Biochemist: The target is a polymerase nucleotidyl transferase domain-containing protein from the Bacteroidota/Chlorobiota group: MTDKLNILKDLKYHLQRHYNNTIKDIILFGSQASNTAKSDSDFDILIVLEKDYNRNDENIILDLCYDINLKYNIVINVHFISKTEINSLRGRQPLYTNALSNGIYA

The starting minibinder is: MSSLAQQLIRALNKAADRVAPADGARLRELAEKFRRGEASNAELDEALDIFAKYVSEDRPQYRNLRMLVNLIKAQRQ

Predicted structure:
Amino acid sequence: MTDKLNILKDLKYHLQRHYNNTIKDIILFGSQASNTAKSDSDFDILIVLEKDYNRNDENIILDLCYDINLKYNIVINVHFISKTEINSLRGRQPLYTNALSNGIYA
Amino acid sequence: MSSLAQQLIRALNKAADRVAPADGARLRELAEKFRRGEASNAELDEALDIFAKYVSEDRPQYRNLRMLVNLIKAQRQ
Repeated sequence: MTDKLNILKDLKYHLQRHYNNTIKDIILFGSQASNTAKSDSDFDILIVLEKDYNRNDENIILDLCYDINLKYNIVINVHFISKTEINSLRGRQPLYTNALSNGIYA
Repeated sequence: MSSLAQQLIRALNKAADRVAPADGARLRELAEKFRRGEASNAELDEALDIFAKYVSEDRPQYRNLRMLVNLIKAQRQ
């Protein structure tokens, strides 16, 4: 758990340093958060952005996640939501509500 | 397209940058076949075999590509 939180904090720092949009939260969810992961499970990570984002923003963040994948020998399966989307139909989908309610925050 | 699929395509194209031109062209072709849903598990293994000619299998970039291929194969079963 402590090692996973350190990875999340390093990812948050890496994104804040190299990406212009304000990162509100980085949240680990899924099997890695519940300690049910098998040895080669990916890291399900929800990135909550303060502002709306587009495909270019997603590509930039995926590039930065690749740096973390190599550093820690993991695979990040990244998901995005903006602060305004949290209260929309998109934010009410189980993937997002579970991550927001039960995930590990960096 | 899922973040995992996007990461595999990214990893294939990054591997293509580190190999001889003919092998790099094949890796980019395999990335595009995968994007179209047309890459078999054998073709994903081919990508690993190509990359192994250039980098040790214990290097971070190779291990990452292998992890992505394995996760994709697991989704297909």

Where do they meet?

Structural biologist: Binder helices 1 and 4 cover a target helix bearing Leu62, Asp63, Tyr66 and Leu70, the following loop, and the strand from Val75 to Val78. All structures and outcomes here are computed predictions, untested by experiment.

Biochemist: Binder Leu68 and Leu71 touch target Val75. Which way would lysine and histidine in their respective places move binding?

Structural biologist: Sharply downward, by prediction, with no reliable pose. Polar side chains probably suit that hydrophobic valine poorly.

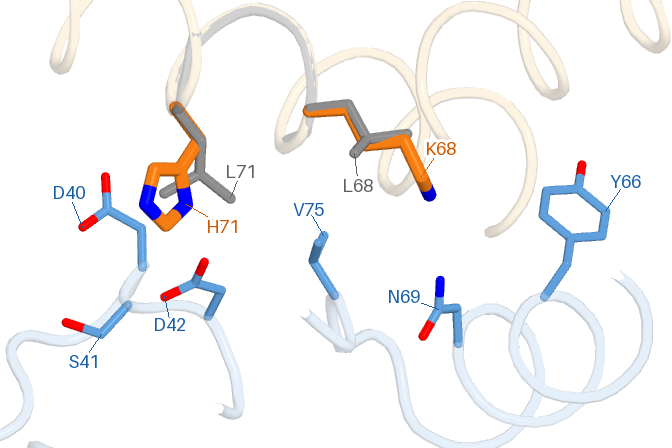
Lys68 and His71 overlaid on the earlier pose near target Val75, with old side chains gray, new ones orange and target residues blue. The close-ups each come from a single predicted structure, whose polar contacts are dashed; the discussion ignores those that don't recur across predictions.

Biochemist: Binder Ser3 hydrogen-bonds to target Val78's backbone, while Met67 and Leu68 meet target Val75. Do methionine, tryptophan and glutamine, respectively, make a better or worse binder?

Structural biologist: A far worse one, as modelled. Its placement is uncertain, and no single mutation can be blamed.

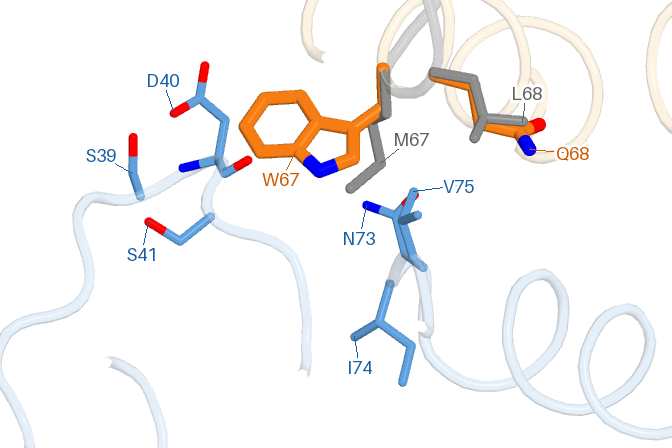
Trp67 and Gln68 overlaid on the earlier pose near target Asn73, Ile74 and Val75.

Biochemist: Binder Arg10 and Lys14 form salt bridges with target Asp63, and Pro60 grazes target Leu70. Do tyrosine, histidine and asparagine in their places help or hurt?

Structural biologist: They are predicted to hurt. No dependable pose emerges, but losing both partners for the aspartate is a plausible cause.

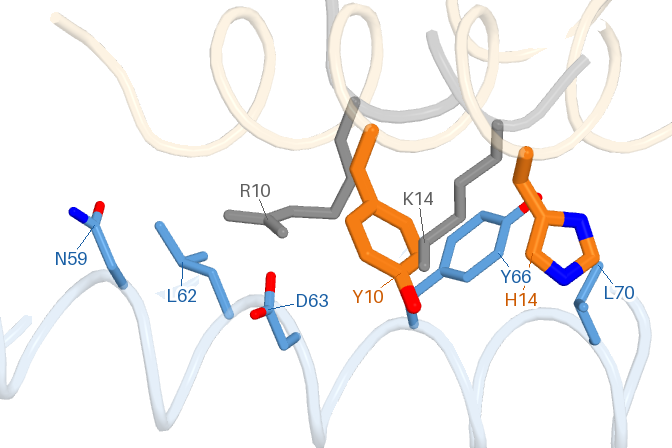
Tyr10 and His14 with target Asp63 and Tyr66.

Biochemist: Where would binding go with just phenylalanine in place of Leu68, which touches target Val75?

Structural biologist: Downward, in the prediction. The pose is unresolved, though the result suggests shape matters here as well as hydrophobicity.

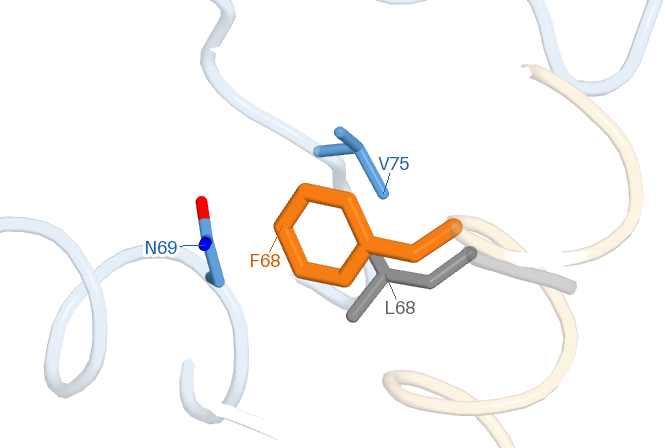
Phe68 with target Asn69 and Val75.

Biochemist: Binder Ser3, Gln6 and Leu71 touch target Val78, Leu62 and Val75, respectively. Is the design better or worse with valine, asparagine and phenylalanine there?

Structural biologist: Much worse, computationally. Without a trustworthy pose, contacts cannot explain why.

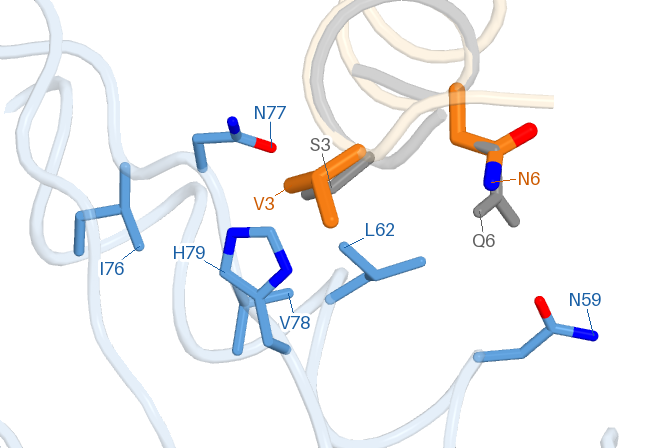
Val3 and Asn6 overlaid on the earlier pose near target Leu62 and Val78.

Biochemist: Does arginine in place of Gln6, which rests against target Leu62, help or hurt?

Structural biologist: It helps predicted binding, and this becomes the working design. Arg6 keeps that contact, adding a salt bridge to target Glu58 and a hydrogen bond to Asn59. These apparently outweigh repulsion from nearby target Arg55.

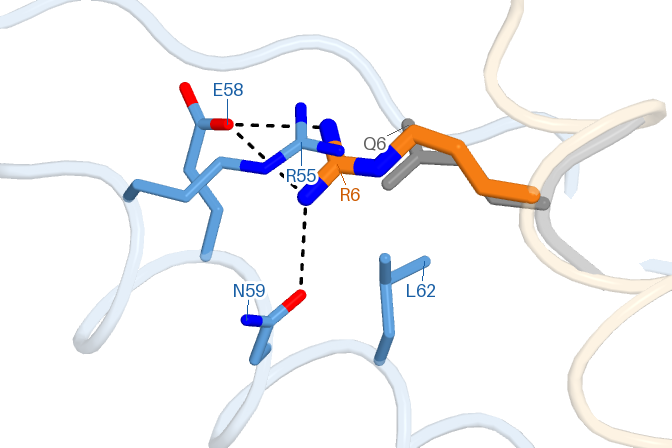
Arg6 with target Arg55, Glu58, Asn59 and Leu62.

Biochemist: Which direction does binding take with proline in place of Ser3, the partner of target Asn77 and Val78?

Structural biologist: The prediction falls steeply, leaving no credible pose. Proline has neither a hydroxyl nor a backbone NH, so it probably cannot keep the bond to the strand.

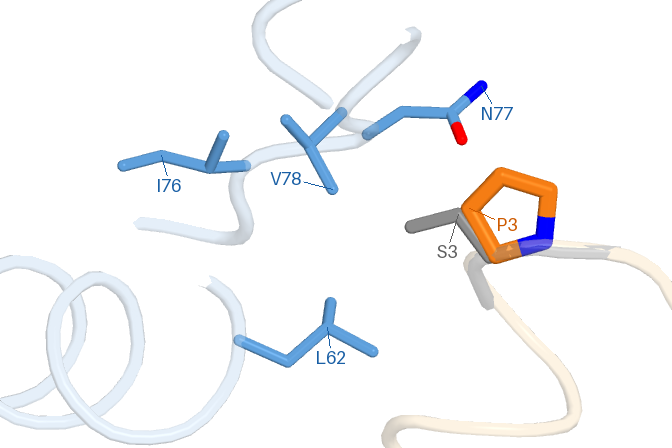
Pro3 overlaid on the earlier pose near target Asn77 and Val78.

Biochemist: Take isoleucine in place of Gln7, glutamate in place of Gln61 and leucine in place of Asn64. Gln7 hydrogen-bonds to target Asn69 and Ile76's backbone; Gln61 skims target Tyr66 and Leu70; Asn64 touches that leucine. Better or worse?

Structural biologist: Better, as predicted, and all three join Arg6 in the working design. Ile7 meets target Tyr66, Leu64 lies against target Tyr66, Asn69 and Leu70, and Glu61 stays peripheral. Burying the tyrosine may repay the lost hydrogen bonds, though this design cannot apportion credit.

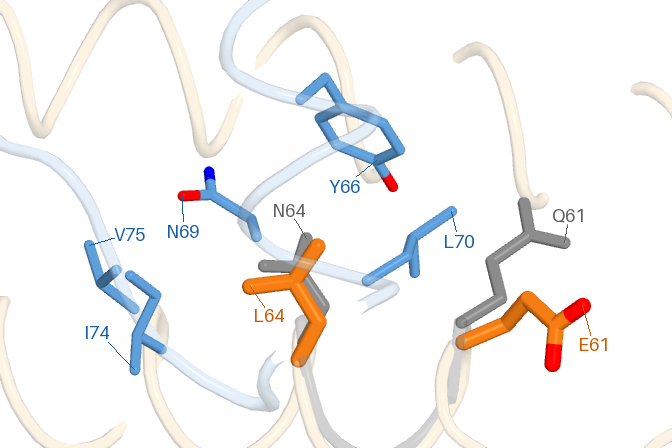
Leu64 and Glu61 with target Tyr66, Asn69 and Leu70.

Biochemist: Binder Ser3 holds the target strand, Pro60 brushes target Leu70, and Met67 covers target Asn73 to Val75. Do tyrosines at the first two and tryptophan at the third help or hurt?

Structural biologist: They hurt modelled binding badly. The binder finds no convincing position, perhaps because the large rings crowd the interface.

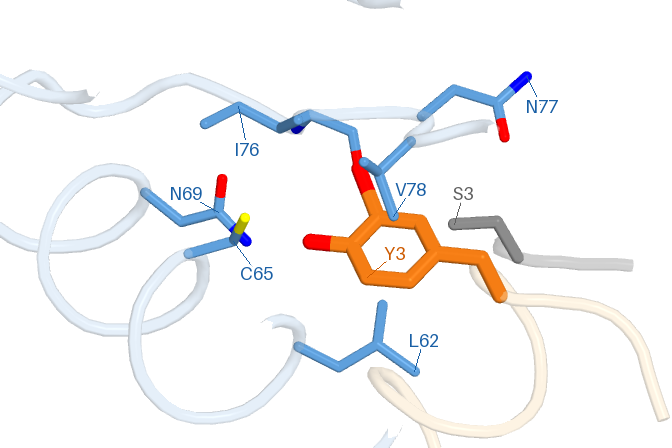
Tyr3 with target Leu62, Asn77 and Val78.

Biochemist: Which way does binding move with leucine in place of Ser3, isoleucine in place of Leu64 and asparagine in place of Leu68? The originals touch target Val78, Tyr66 and Val75, respectively.

Structural biologist: Far downward, by computation. The pose shifts: Leu3 meets target Phe80 without the strand hydrogen bonds, Ile64 trades target Leu70 for Val75, and Asn68 has no stable partner. Losing the hold on the strand may be responsible.

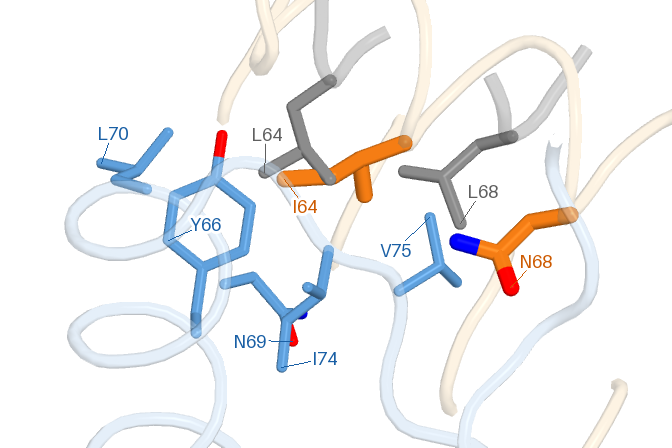
Ile64 and Asn68 with target Tyr66, Asn69 and Val75.

Biochemist: Binder Arg6 pairs with target Glu58, while Ile7 and Lys14 touch target Tyr66. Do glutamate, leucine and arginine, respectively, give a better or worse binder?

Structural biologist: A far worse one is predicted, despite salt bridges from Glu6 to target Arg55 and Arg14 to target Asp63. The Glu58 pairing disappears and Leu7 only grazes the surface, losses the new bridges seemingly cannot offset.

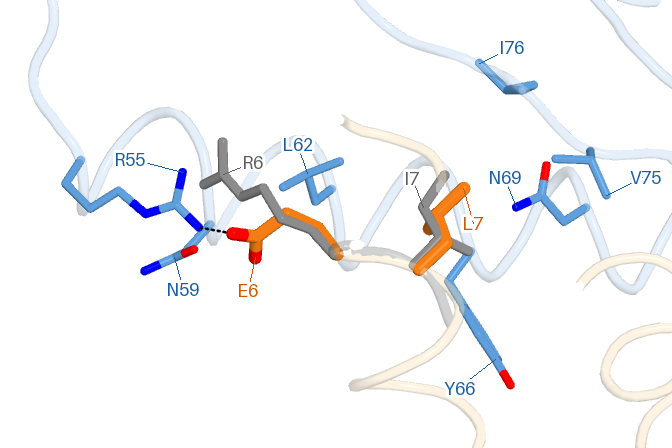
Glu6 and Leu7 with target Arg55, Leu62 and Tyr66.

Biochemist: Binder Arg10 bonds to target Asn59 and Asp63, Pro60 skims target Leu70, and Leu64 covers target Tyr66. Do leucines at the first two and alanine at the third help or hurt?

Structural biologist: They hurt greatly in the prediction, and the pose becomes unreliable. Leucine cannot replace arginine's polar bonds, and alanine probably covers too little.

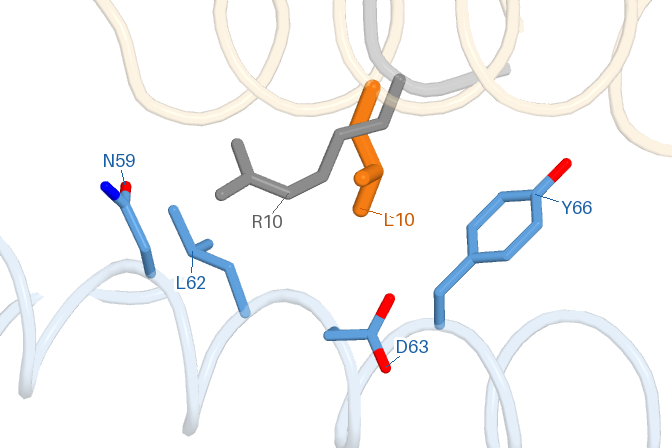
Leu10 with target Asn59, Leu62 and Asp63.

Biochemist: How would binding shift with glutamine in place of Ser3, which hydrogen-bonds to target Asn77 and Val78?

Structural biologist: Downward, as modelled. Gln3 keeps the Val78 backbone bond but loses Asn77, and binder Arg6 loses its bond to target Asn59. The longer side chain may displace the helix.

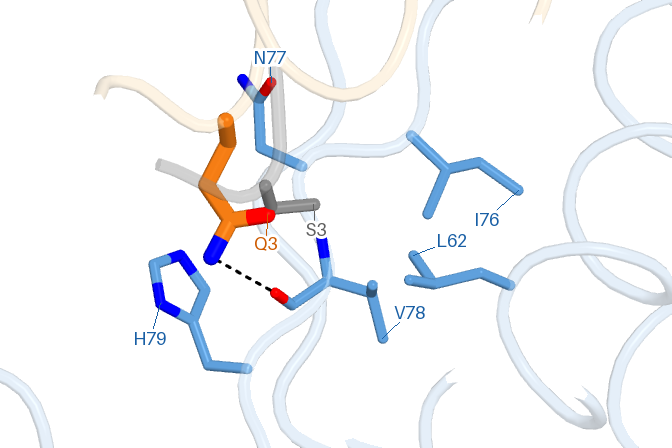
Gln3 with target Asn77 and Val78.

Biochemist: And asparagine in place of that serine, with phenylalanine in place of Leu4, which scarcely reaches target Val75 and Asn77? Better or worse?

Structural biologist: Worse, by prediction, although Asn3 keeps both hydrogen bonds and Phe4 contacts target Asp42, Val75 and Asn77. Arg6 again loses its bond to target Asn59, but the contacts offer no clear explanation.

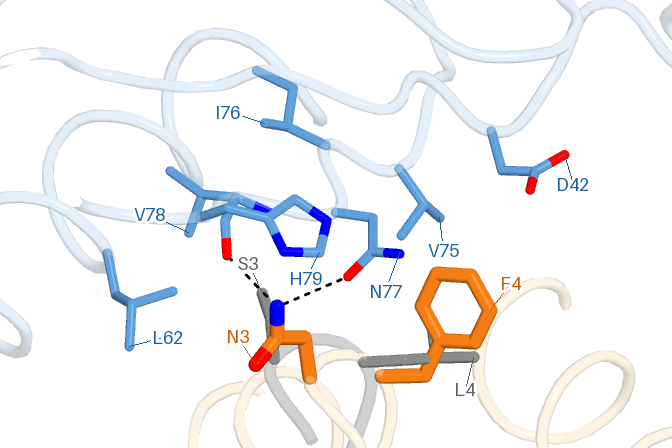
Asn3 and Phe4 with target Asp42, Val75, Asn77 and Val78.

Biochemist: Do threonine in place of Ser3, against the target strand, and tyrosine in place of Lys14, against target Tyr66, help or hurt?

Structural biologist: They help computed binding, and both enter the working design. Thr3 keeps the bond to target Val78, though not the one to Asn77, and Tyr14 spans target Tyr66 and Leu70. Binder Arg63 and Pro60's backbone gain hydrogen bonds to target Asn73. Broader packing with a small hydroxyl retained may explain it, but neither mutation is isolated.

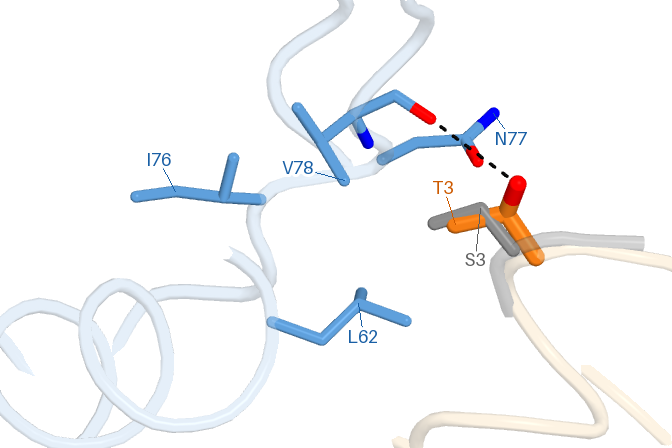
Thr3 with target Asn77 and Val78.

Biochemist: Which way does binding go with glutamine back in place of Ile7, which contacts target Tyr66?

Structural biologist: Downward, in the prediction. Gln7 leaves the tyrosine and hydrogen-bonds to target Leu62's backbone, suggesting that isoleucine's nonpolar packing is worth more here.

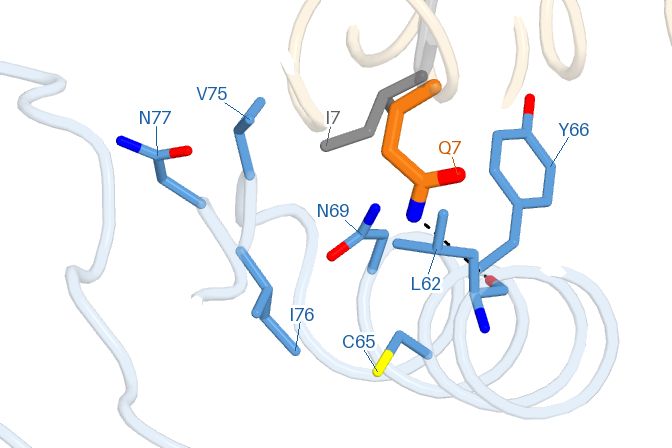
Gln7 with target Leu62 and Tyr66.

Biochemist: Which design is best overall?

Structural biologist: The one carrying Thr3, Arg6, Ile7, Tyr14, Glu61 and Leu64, predicted to be far better than the start, with a confidently modelled interface: MSTLARILIRALNYAADRVAPADGARLRELAEKFRRGEASNAELDEALDIFAKYVSEDRPEYRLLRMLVNLIKAQRQ

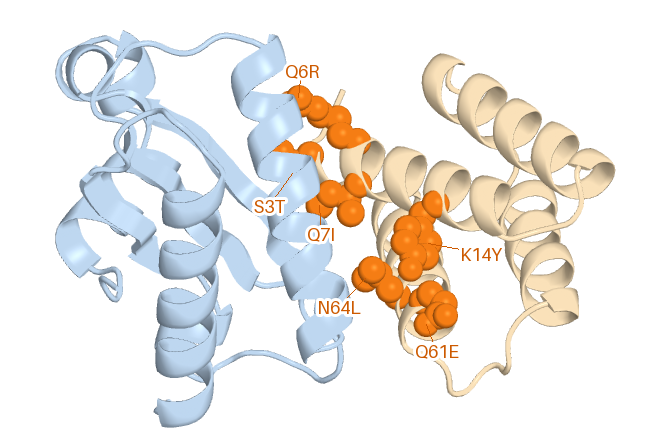
The final complex, with the target pale blue, the binder pale orange and mutated side chains as orange spheres.

Biochemist: What does this target want from a binder?

Structural biologist: The predictions favor a small hydroxyl side chain at binder position 3, beside target Val78's backbone, and arginines at 6 and 10 for target Glu58, Asn59 and Asp63. They favor Ile7, Tyr14 and Leu64 around target Tyr66, and keeping Met67, Leu68 and Leu71 around target Val75.

They disfavor proline or glutamine at 3, glutamine at 7 and phenylalanine at 68. Judging only from combined mutations, they also discourage bulky hydrophobic residues at 3, removing either arginine, tryptophan at 67 and polar residues at 68 or 71.